The starting design is a 119-residue nanobody modelled against a largely helical surface of its target, the GemA protein. Every structure and binding outcome described here is a computational prediction, not a measurement.

Target sequence: MTPKQIALIKVAKRQLGLTDDQYRALLLWAGGVESAKDLDAAGFERVMGYLTRLGFKSDWSKRTFGNRPGMASPKQVDLIRDLWRDYSGADDDAALGRWLERSYGVSSLRFLDAPAAQKAITGLRAMTRRKVARTA

Starting nanobody: EVQLLESGGGLVQPGGSLRLSCAASGRTSSILKMAWFRQAPGKERELVSEINGAGITNYADSVKGRFTISRDNSKNTLYLQMNSLKPEDTAVYYCNALALARPGLVDYWGQGTLVTVSS

Modelled complex:
């Protein structure tokens, strides 16, 4: 765990108003650890996933999403959101989620693996090109 | 292992006010977020308002400026102050608690309290 990743979890704890007992319980059952510094990459992802479900609002998934081996990189995540906005004309996360579930079987962008993220990028670019060609 | 009990519903004229209460009991230290939902006849349940542990609130657009969510941590009680009530606010109102459980997160629901806004 990097100092930046530990700081992000601490920001989420504060924004959500988690008590120390609630925070330690989340680290234990979701992360398998007693301290955030001891999280591995998978544990960090599970903890951040639950913090997001609780309403942690930041650019976390768009800007920095720590190293997640085998999963979509932060750059891929950001690019997919930008391509969806360009294609759909709106920053509509619900519509993106429905498209991801239909196309790749995942409920949100943060669960997309790296190969599927690459395919989604390619697909969205092709979809945008076809849409522009139709309106030309 | 969390129990929620709503009260304060009733019949009120358009433009009137009501204050809903939700008393939480049991393992209340596990509660991470609380909310009010409502369900009108023939419609799906919808989020009305929510409040987290830091006191940050959200409101459905249809109730902004008219409804205020709050809580009293010393009494483990959630409130919804409803002002300028309209007939379209008629619904069963449900208290919800999102709680930490093993494993994952669990929603707890109250039995609901009826609010009727009619002349």
């Amino acid at each position: 765990m990097t100092p930046k990743q530990i700081a992000l979890i601490k920001v989420a704890k504060r924004q959500l108003g988690l008590t120390d007992d609630q925070y330690r319980a989340l680290l234990l059952w979701a992360g398998g650890v007693e301290s955030a510094k001891d999280l591995d990459a998978a544990g960090f992802e599970r903890v951040m996933g639950y913090l997001t479900r609780l309403g942690f609002k930041s650019d976390w998934s768009k800007r920095t999403f720590g190293n997640r081996p085998g999963m979509a990189s932060p750059k891929q995540v950001d690019l997919i959101r930008d391509l969806w906005r360009d294609y759909s004309g709106a920053d509509d996360d619900a519509a993106l989620g429905r498209w991801l579930e239909r196309s790749y079987g995942v409920s949100s962008l943060r669960f997309l693996d790296a190969p599927a993220a690459q395919k989604a990028i390619t697909g969205l670019r092709a979809m945008t090109r076809r849409k522009v060609a139709r309106t030309a | 292992e969390v129990q929620l009990l709503e009260s304060g519903g009733g019949l009120v004229q358009p433009g009137g006010s009501l204050r809903l209460s939700c008393a939480a009991s049991g393992r209340t230290s596990s509660i991470l977020k609380m909310a009010w939902f409502r369900q009108a006849p023939g419609k799906e349940r919808e989020l009305v308002s929510e409040i987290n542990g830091a006191g940050i609130t959200n409101y459905a657009d249809s109730v902004k400026g008219r409804f205020t969510i709050s809580r009293d941590n010393s009494k483990n009680t959630l409130y919804l102050q409803m002002n300028s009530l309209k007939p379209e606010d008629t619904a069963v109102y449900y208290c919800n608690a999102l709680a930490l459980a093993r494993p994952g997160l669990v929603d707890y629901w109250g039995q609901g309290t009826l609010v009727t806004v009619s002349s």

Residues are numbered sequentially along each chain, without an antibody numbering scheme. All three binding loops take part. In CDR1, the backbones of Ser29 and Ile31 hydrogen-bond to target Gln22, while Leu32 rests against target Gln22 and Leu54. In CDR2, Asn52 and Gly53 hydrogen-bond to the backbones of target Gln15 and Leu16, respectively. In CDR3, Leu98 meets target Leu54, Leu100 covers target Ala25 and Trp29, and Leu105 lies against target Tyr50, Arg53 and Leu54.

This design is the first running best. Each substitution is made in the binder, starting from the running best, and only improvements are carried forward.

## Trial 1: Ala54Met

What is the predicted binding outcome of Ala54Met in CDR2?

Result: A large reduction. Binder Ala54 grazes target Arg14, Gln15, Leu16 and Gly17. With methionine, the nanobody cannot be placed reliably, which suggests there is little room here for a long side chain.

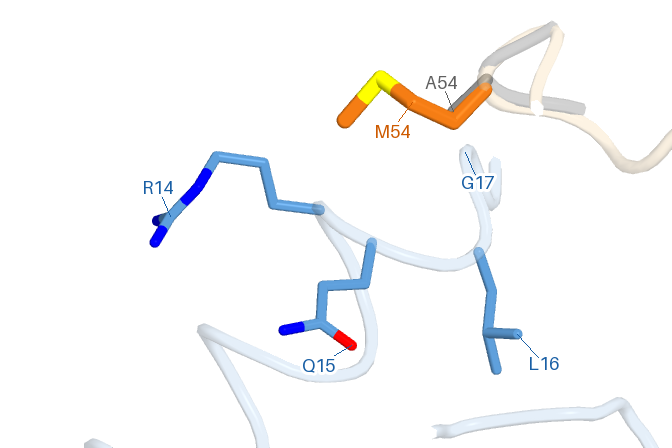
Ala54Met laid onto the earlier pose, with the old side chain gray, the new one orange, and target Arg14, Gln15, Leu16 and Gly17 blue. Only one of the repeated predictions is pictured each time, with dashes for its possible hydrogen bonds; only those that persist from model to model count as bonds in the text.

## Trial 2: Gly53Phe and Leu105Arg

Are Gly53Phe in CDR2 and Leu105Arg in CDR3 likely to reinforce the interaction?

Result: No, they are predicted to undermine it severely. Binder Gly53 shares a backbone hydrogen bond with target Leu16, and binder Leu105 occupies a largely nonpolar patch, but the variant has no dependable pose. A ring may crowd the first site, or arginine may repel target Arg53 at the second; the two effects cannot be separated.

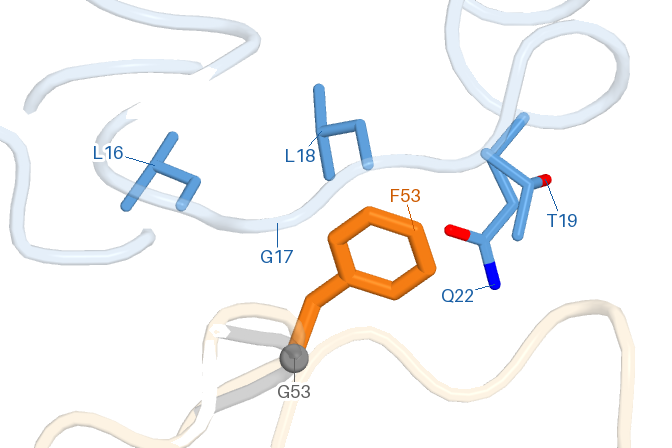
Gly53Phe laid onto the earlier pose, beside target Leu16, Gly17, Leu18, Thr19 and Gln22.

## Trial 3: Leu98Ile

What does Leu98Ile in CDR3 do to the interaction?

Result: It tightens the predicted interaction and is carried forward. Both side chains lie against target Leu54, so the contacts do not explain the gain. Isoleucine branches nearer the backbone and may fit this nonpolar spot better.

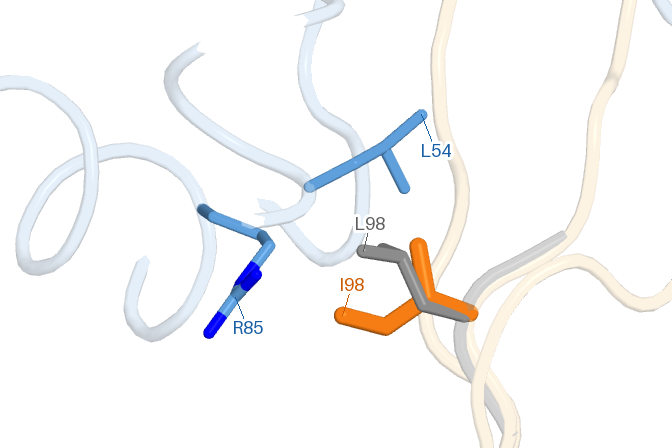
Leu98Ile near target Leu54 and Arg85, with the old binder laid onto the new pose.

## Trial 4: Gly53Asp

What does Gly53Asp in CDR2 do to the strength of the complex?

Result: It greatly weakens the modelled complex. Aspartate trades glycine's backbone bond with target Leu16 for a hydrogen bond to target Gln22, and the pose shifts. Binder Lys33 gains contacts with target Arg53 and Leu54, and binder Asn52 moves its bond from target Gln15 to Leu16. Binder Ser29 and Ile31, however, lose their bonds to target Gln22. Glycine probably permits a close approach that keeps both loops seated.

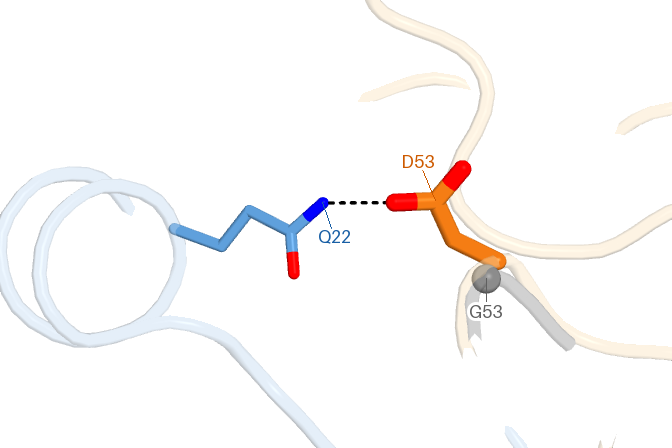
Gly53Asp near target Gln22, with the old binder laid onto the new pose.

## Trial 5: Arg102Leu

What is the expected binding outcome of Arg102Leu in CDR3?

Result: Probably diminished binding. Leucine leans on target Trp29 as arginine does, but binder Pro103 loses its backbone hydrogen bond to target Tyr50. Arginine's long chain and flat, charged tip may suit the aromatic ring better.

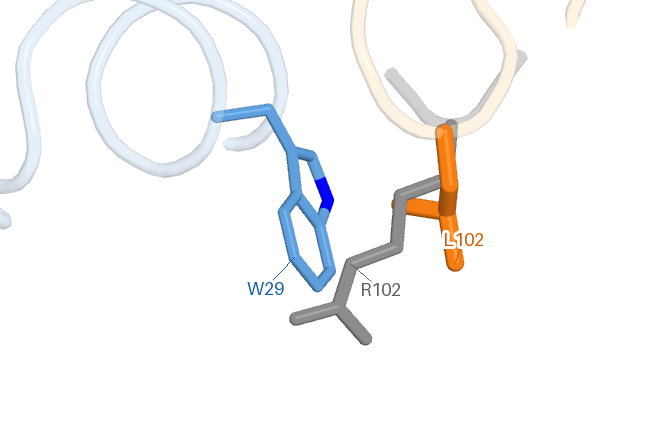
Arg102Leu beside target Trp29.

## Trial 6: Ala101Gly and Leu105Trp

Would a CDR3 variant with Ala101Gly and Leu105Trp be preferred over the running best?

Result: No, the running best is predicted to bind far better. Glycine gives up alanine's light touch on target Trp29. The new tryptophan keeps target Tyr50 and Leu54, leaves Arg53, and reaches Leu26, Trp29 and Asp91, forming a backbone bond with the last. Meanwhile, binder Leu100 loses target Leu26, and binder Pro103 loses its bond to target Tyr50. Added bulk or added flexibility could be unsettling the loop.

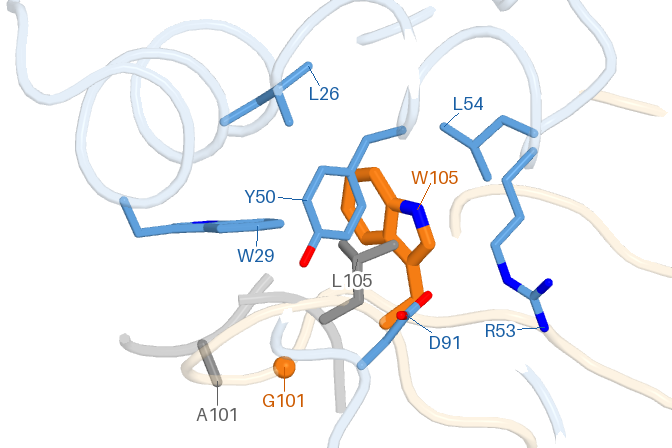
Leu105Trp and Ala101Gly with target Leu26, Trp29, Tyr50, Arg53, Leu54 and Asp91.

## Trial 7: Leu105Tyr

What is the computed binding outcome of Leu105Tyr in CDR3?

Result: A reduction. Tyrosine keeps leucine's partners, target Tyr50, Arg53 and Leu54, yet binder Leu100 again loses target Leu26 and binder Pro103 its bond to target Tyr50. The ring seems to fit at its neighbours' expense.

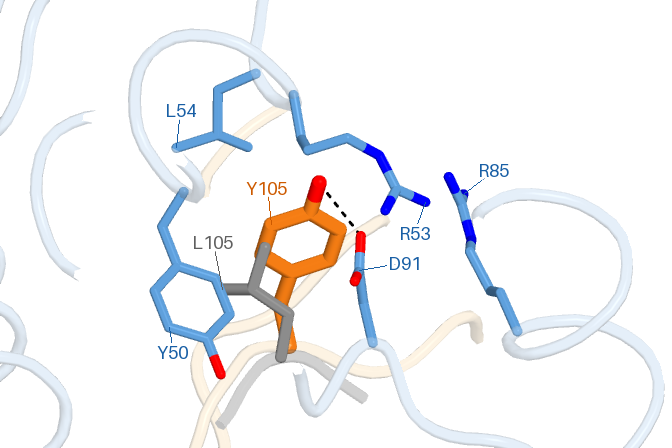
Leu105Tyr with target Tyr50, Arg53, Leu54, Arg85 and Asp91.

## Trial 8: Pro103Met

Is the interaction likely to be reinforced by Pro103Met in CDR3?

Result: Yes, it is predicted to be reinforced, and the substitution joins Leu98Ile in the running best. Proline's backbone bond to target Tyr50 gives way to a glancing contact, while binder Leu100 now settles against that tyrosine. Removing proline's rigid ring may let the loop seat better.

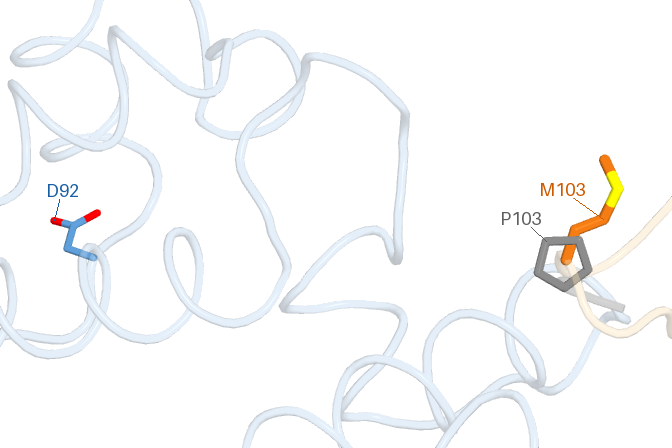
Pro103Met near target Asp92.

## Trial 9: Leu100Ile and Ala101Ser

What do Leu100Ile and Ala101Ser in CDR3 do to the interaction?

Result: They tighten the modelled interaction, and both are kept. Isoleucine retains target Ala25, Leu26, Trp29 and Tyr50, and serine, like alanine, only brushes target Trp29. Elsewhere, binder Leu32 gains target Leu18. That hints at a subtly better fit, but neither substitution can be credited alone.

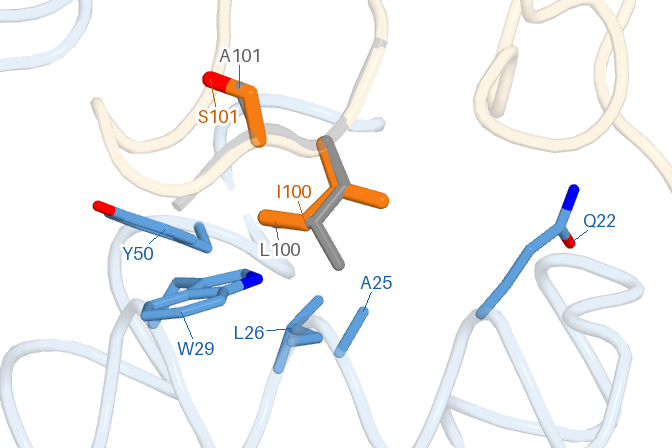
Leu100Ile and Ala101Ser with target Gln22, Ala25, Leu26, Trp29 and Tyr50, the old binder laid onto the new pose.

## Trial 10: Met103Trp

What does Met103Trp in CDR3 do to the strength of the complex?

Result: Nothing notable is predicted, so methionine stays. In the running best it only skims target Asp91, and tryptophan makes no lasting contact. This side chain appears to lie at the margin of the interface.

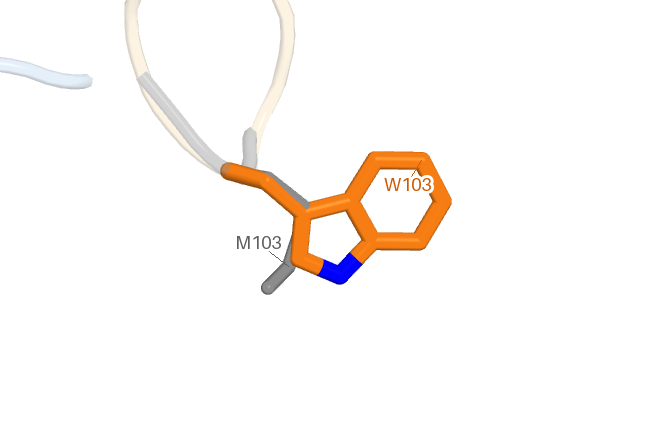
Met103Trp, with no target residue close enough to draw.

## Trial 11: Ala54Met and Gly104Glu

What binding outcome is expected from Ala54Met in CDR2 with Gly104Glu in CDR3?

Result: Probably much diminished binding. Binder Ala54 lightly touches target Arg14 through Gly17, as binder Gly104 does target Tyr50 and Asp91, whereas the variant's placement is uncertain. Ala54Met alone has a similar effect in trial 1, so this says little about glutamate.

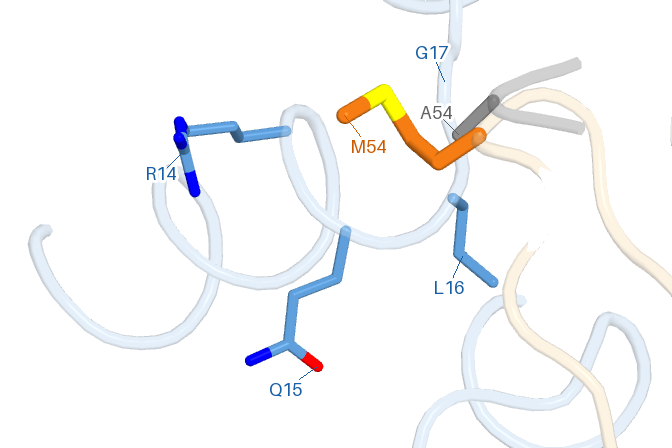
Ala54Met beside target Arg14, Gln15, Leu16 and Gly17.

## Trial 12: Leu105Met

Would the CDR3 variant Leu105Met be preferred for engaging the target?

Result: No, the running best is expected to bind far better. Binder Leu105 now contacts target Tyr50, Arg53, Leu54 and Asp91, with a backbone bond to Asp91. Methionine picks up target Trp29 but loses Arg53 and Asp91. Binder Ile100 exchanges target Leu26 and Tyr50 for Gln22, and binder Arg102 leaves target Trp29. Leucine's shape apparently matters beyond its nonpolar character.

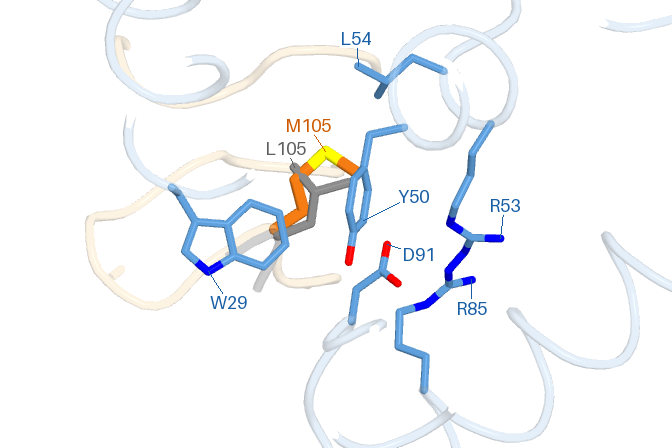
Leu105Met with target Trp29, Tyr50, Arg53, Leu54, Arg85 and Asp91.

## Trial 13: Asp107Glu

What is the predicted binding outcome of Asp107Glu in CDR3?

Result: A large reduction. Aspartate forms salt bridges with target Arg53 and Arg85, while glutamate finds no stable partner. Binder Ile100 gains target Gln22, but it and binder Arg102 lose target Trp29, and binder Leu32 loses target Leu18. One extra methylene probably puts the same charge in an unsuitable place.

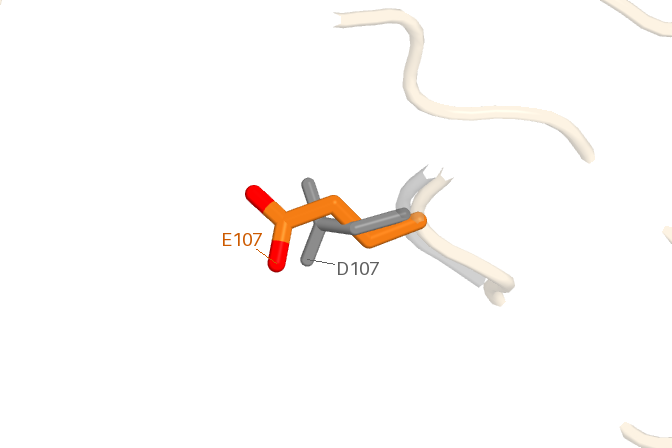
Asp107Glu, with the old binder laid onto the new pose and no target residue close enough to draw.

## Trial 14: Ile100Val and Ser101Gly

Are Ile100Val and Ser101Gly in CDR3 likely to reinforce the interaction?

Result: No, they are expected to undermine it badly. Where isoleucine sits against target Ala25, Leu26, Trp29 and Tyr50, valine only grazes target Gln22, Ala25 and Trp29. Glycine loses serine's faint contact, and binder Leu32, Ile98 and Arg102 part from target Leu18, Leu54 and Trp29, respectively. Valine may be too short, glycine too flexible, or both.

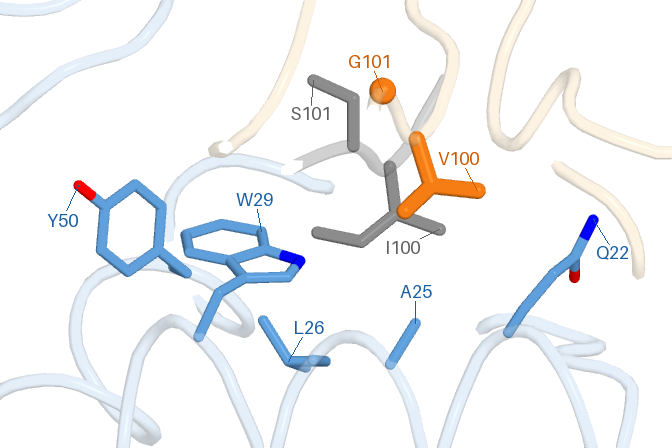
Ile100Val and Ser101Gly with target Gln22, Ala25, Leu26, Trp29 and Tyr50.

## Trial 15: Arg102Gly

What does Arg102Gly in CDR3 do to the interaction?

Result: It greatly loosens the predicted interaction. Glycine scarcely reaches target Trp29, where arginine rests, and binder Ile100 loses target Leu26 and Tyr50. As in trial 5, arginine seems to help position its neighbours.

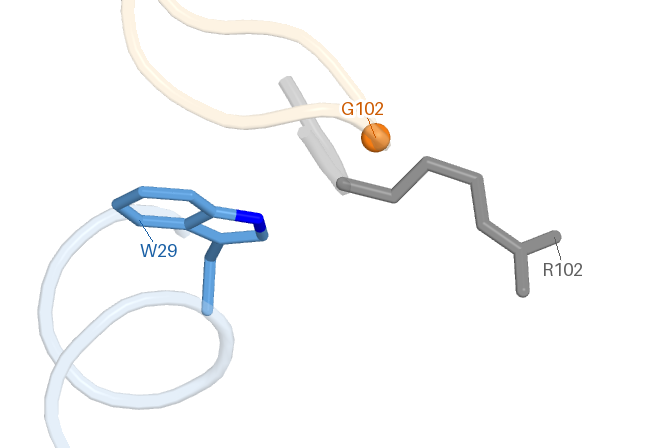
Arg102Gly beside target Trp29.

## Trial 16: Asn52Tyr and Gly104Ser

What do Asn52Tyr in CDR2 and Gly104Ser in CDR3 do to the strength of the complex?

Result: They are predicted to weaken it greatly. Binder Asn52 bonds to the backbone of target Gln15 and lies against target Leu16, while binder Gly104 skirts target Tyr50 and Asp91. No trustworthy pose emerges for the variant, so a lost bond or crowding at either site remains conjecture.

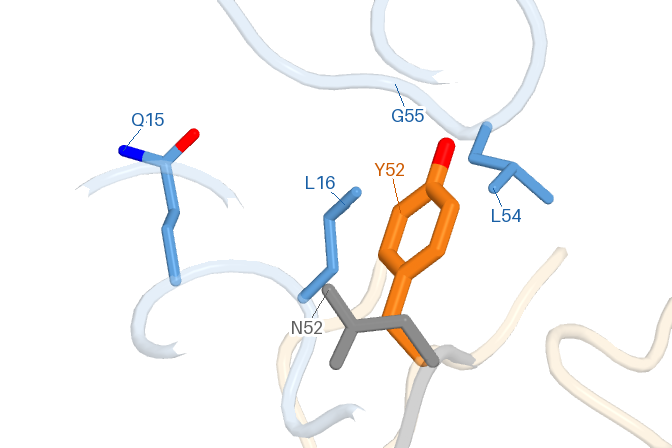
Asn52Tyr laid onto the earlier pose, with target Gln15, Leu16, Leu54 and Gly55.

## What the predictions favor

The overall best design carries Leu98Ile, Leu100Ile, Ala101Ser and Pro103Met. Its interface is modelled with confidence, and it is predicted to bind far better than the starting design.

Final nanobody: EVQLLESGGGLVQPGGSLRLSCAASGRTSSILKMAWFRQAPGKERELVSEINGAGITNYADSVKGRFTISRDNSKNTLYLQMNSLKPEDTAVYYCNAIAISRMGLVDYWGQGTLVTVSS

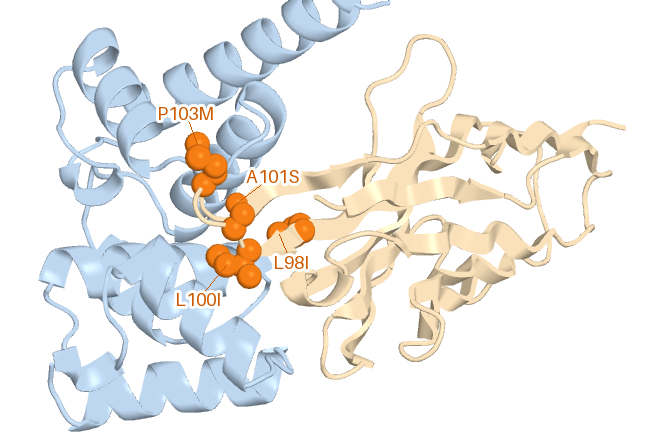
The final complex, with the target pale blue, the binder pale orange and the side chains that differ from the start as orange spheres.

The predictions favor branched nonpolar side chains on GemA's helical face: binder Ile98 on target Leu54, binder Ile100 across target Ala25, Leu26, Trp29 and Tyr50, and binder Leu105 against target Tyr50, Arg53, Leu54 and Asp91. Around these, they favor binder Arg102 on target Trp29 and the short, acidic binder Asp107 paired with target Arg53 and Arg85. Binder position 103 does better with methionine than proline and also accepts tryptophan.

In CDR1, the model relies on backbone bonds from Ser29 and Ile31 to target Gln22, with binder Leu32 and Lys33 against target Leu54, although no trial varies these positions. In CDR2, the predictions favor keeping the compact Asn52, Gly53 and Ala54 close to the target backbone.

They argue against enlarging binder positions 53 and 54, replacing Arg102 with leucine or glycine, putting tyrosine or methionine at 105, and lengthening Asp107 to glutamate.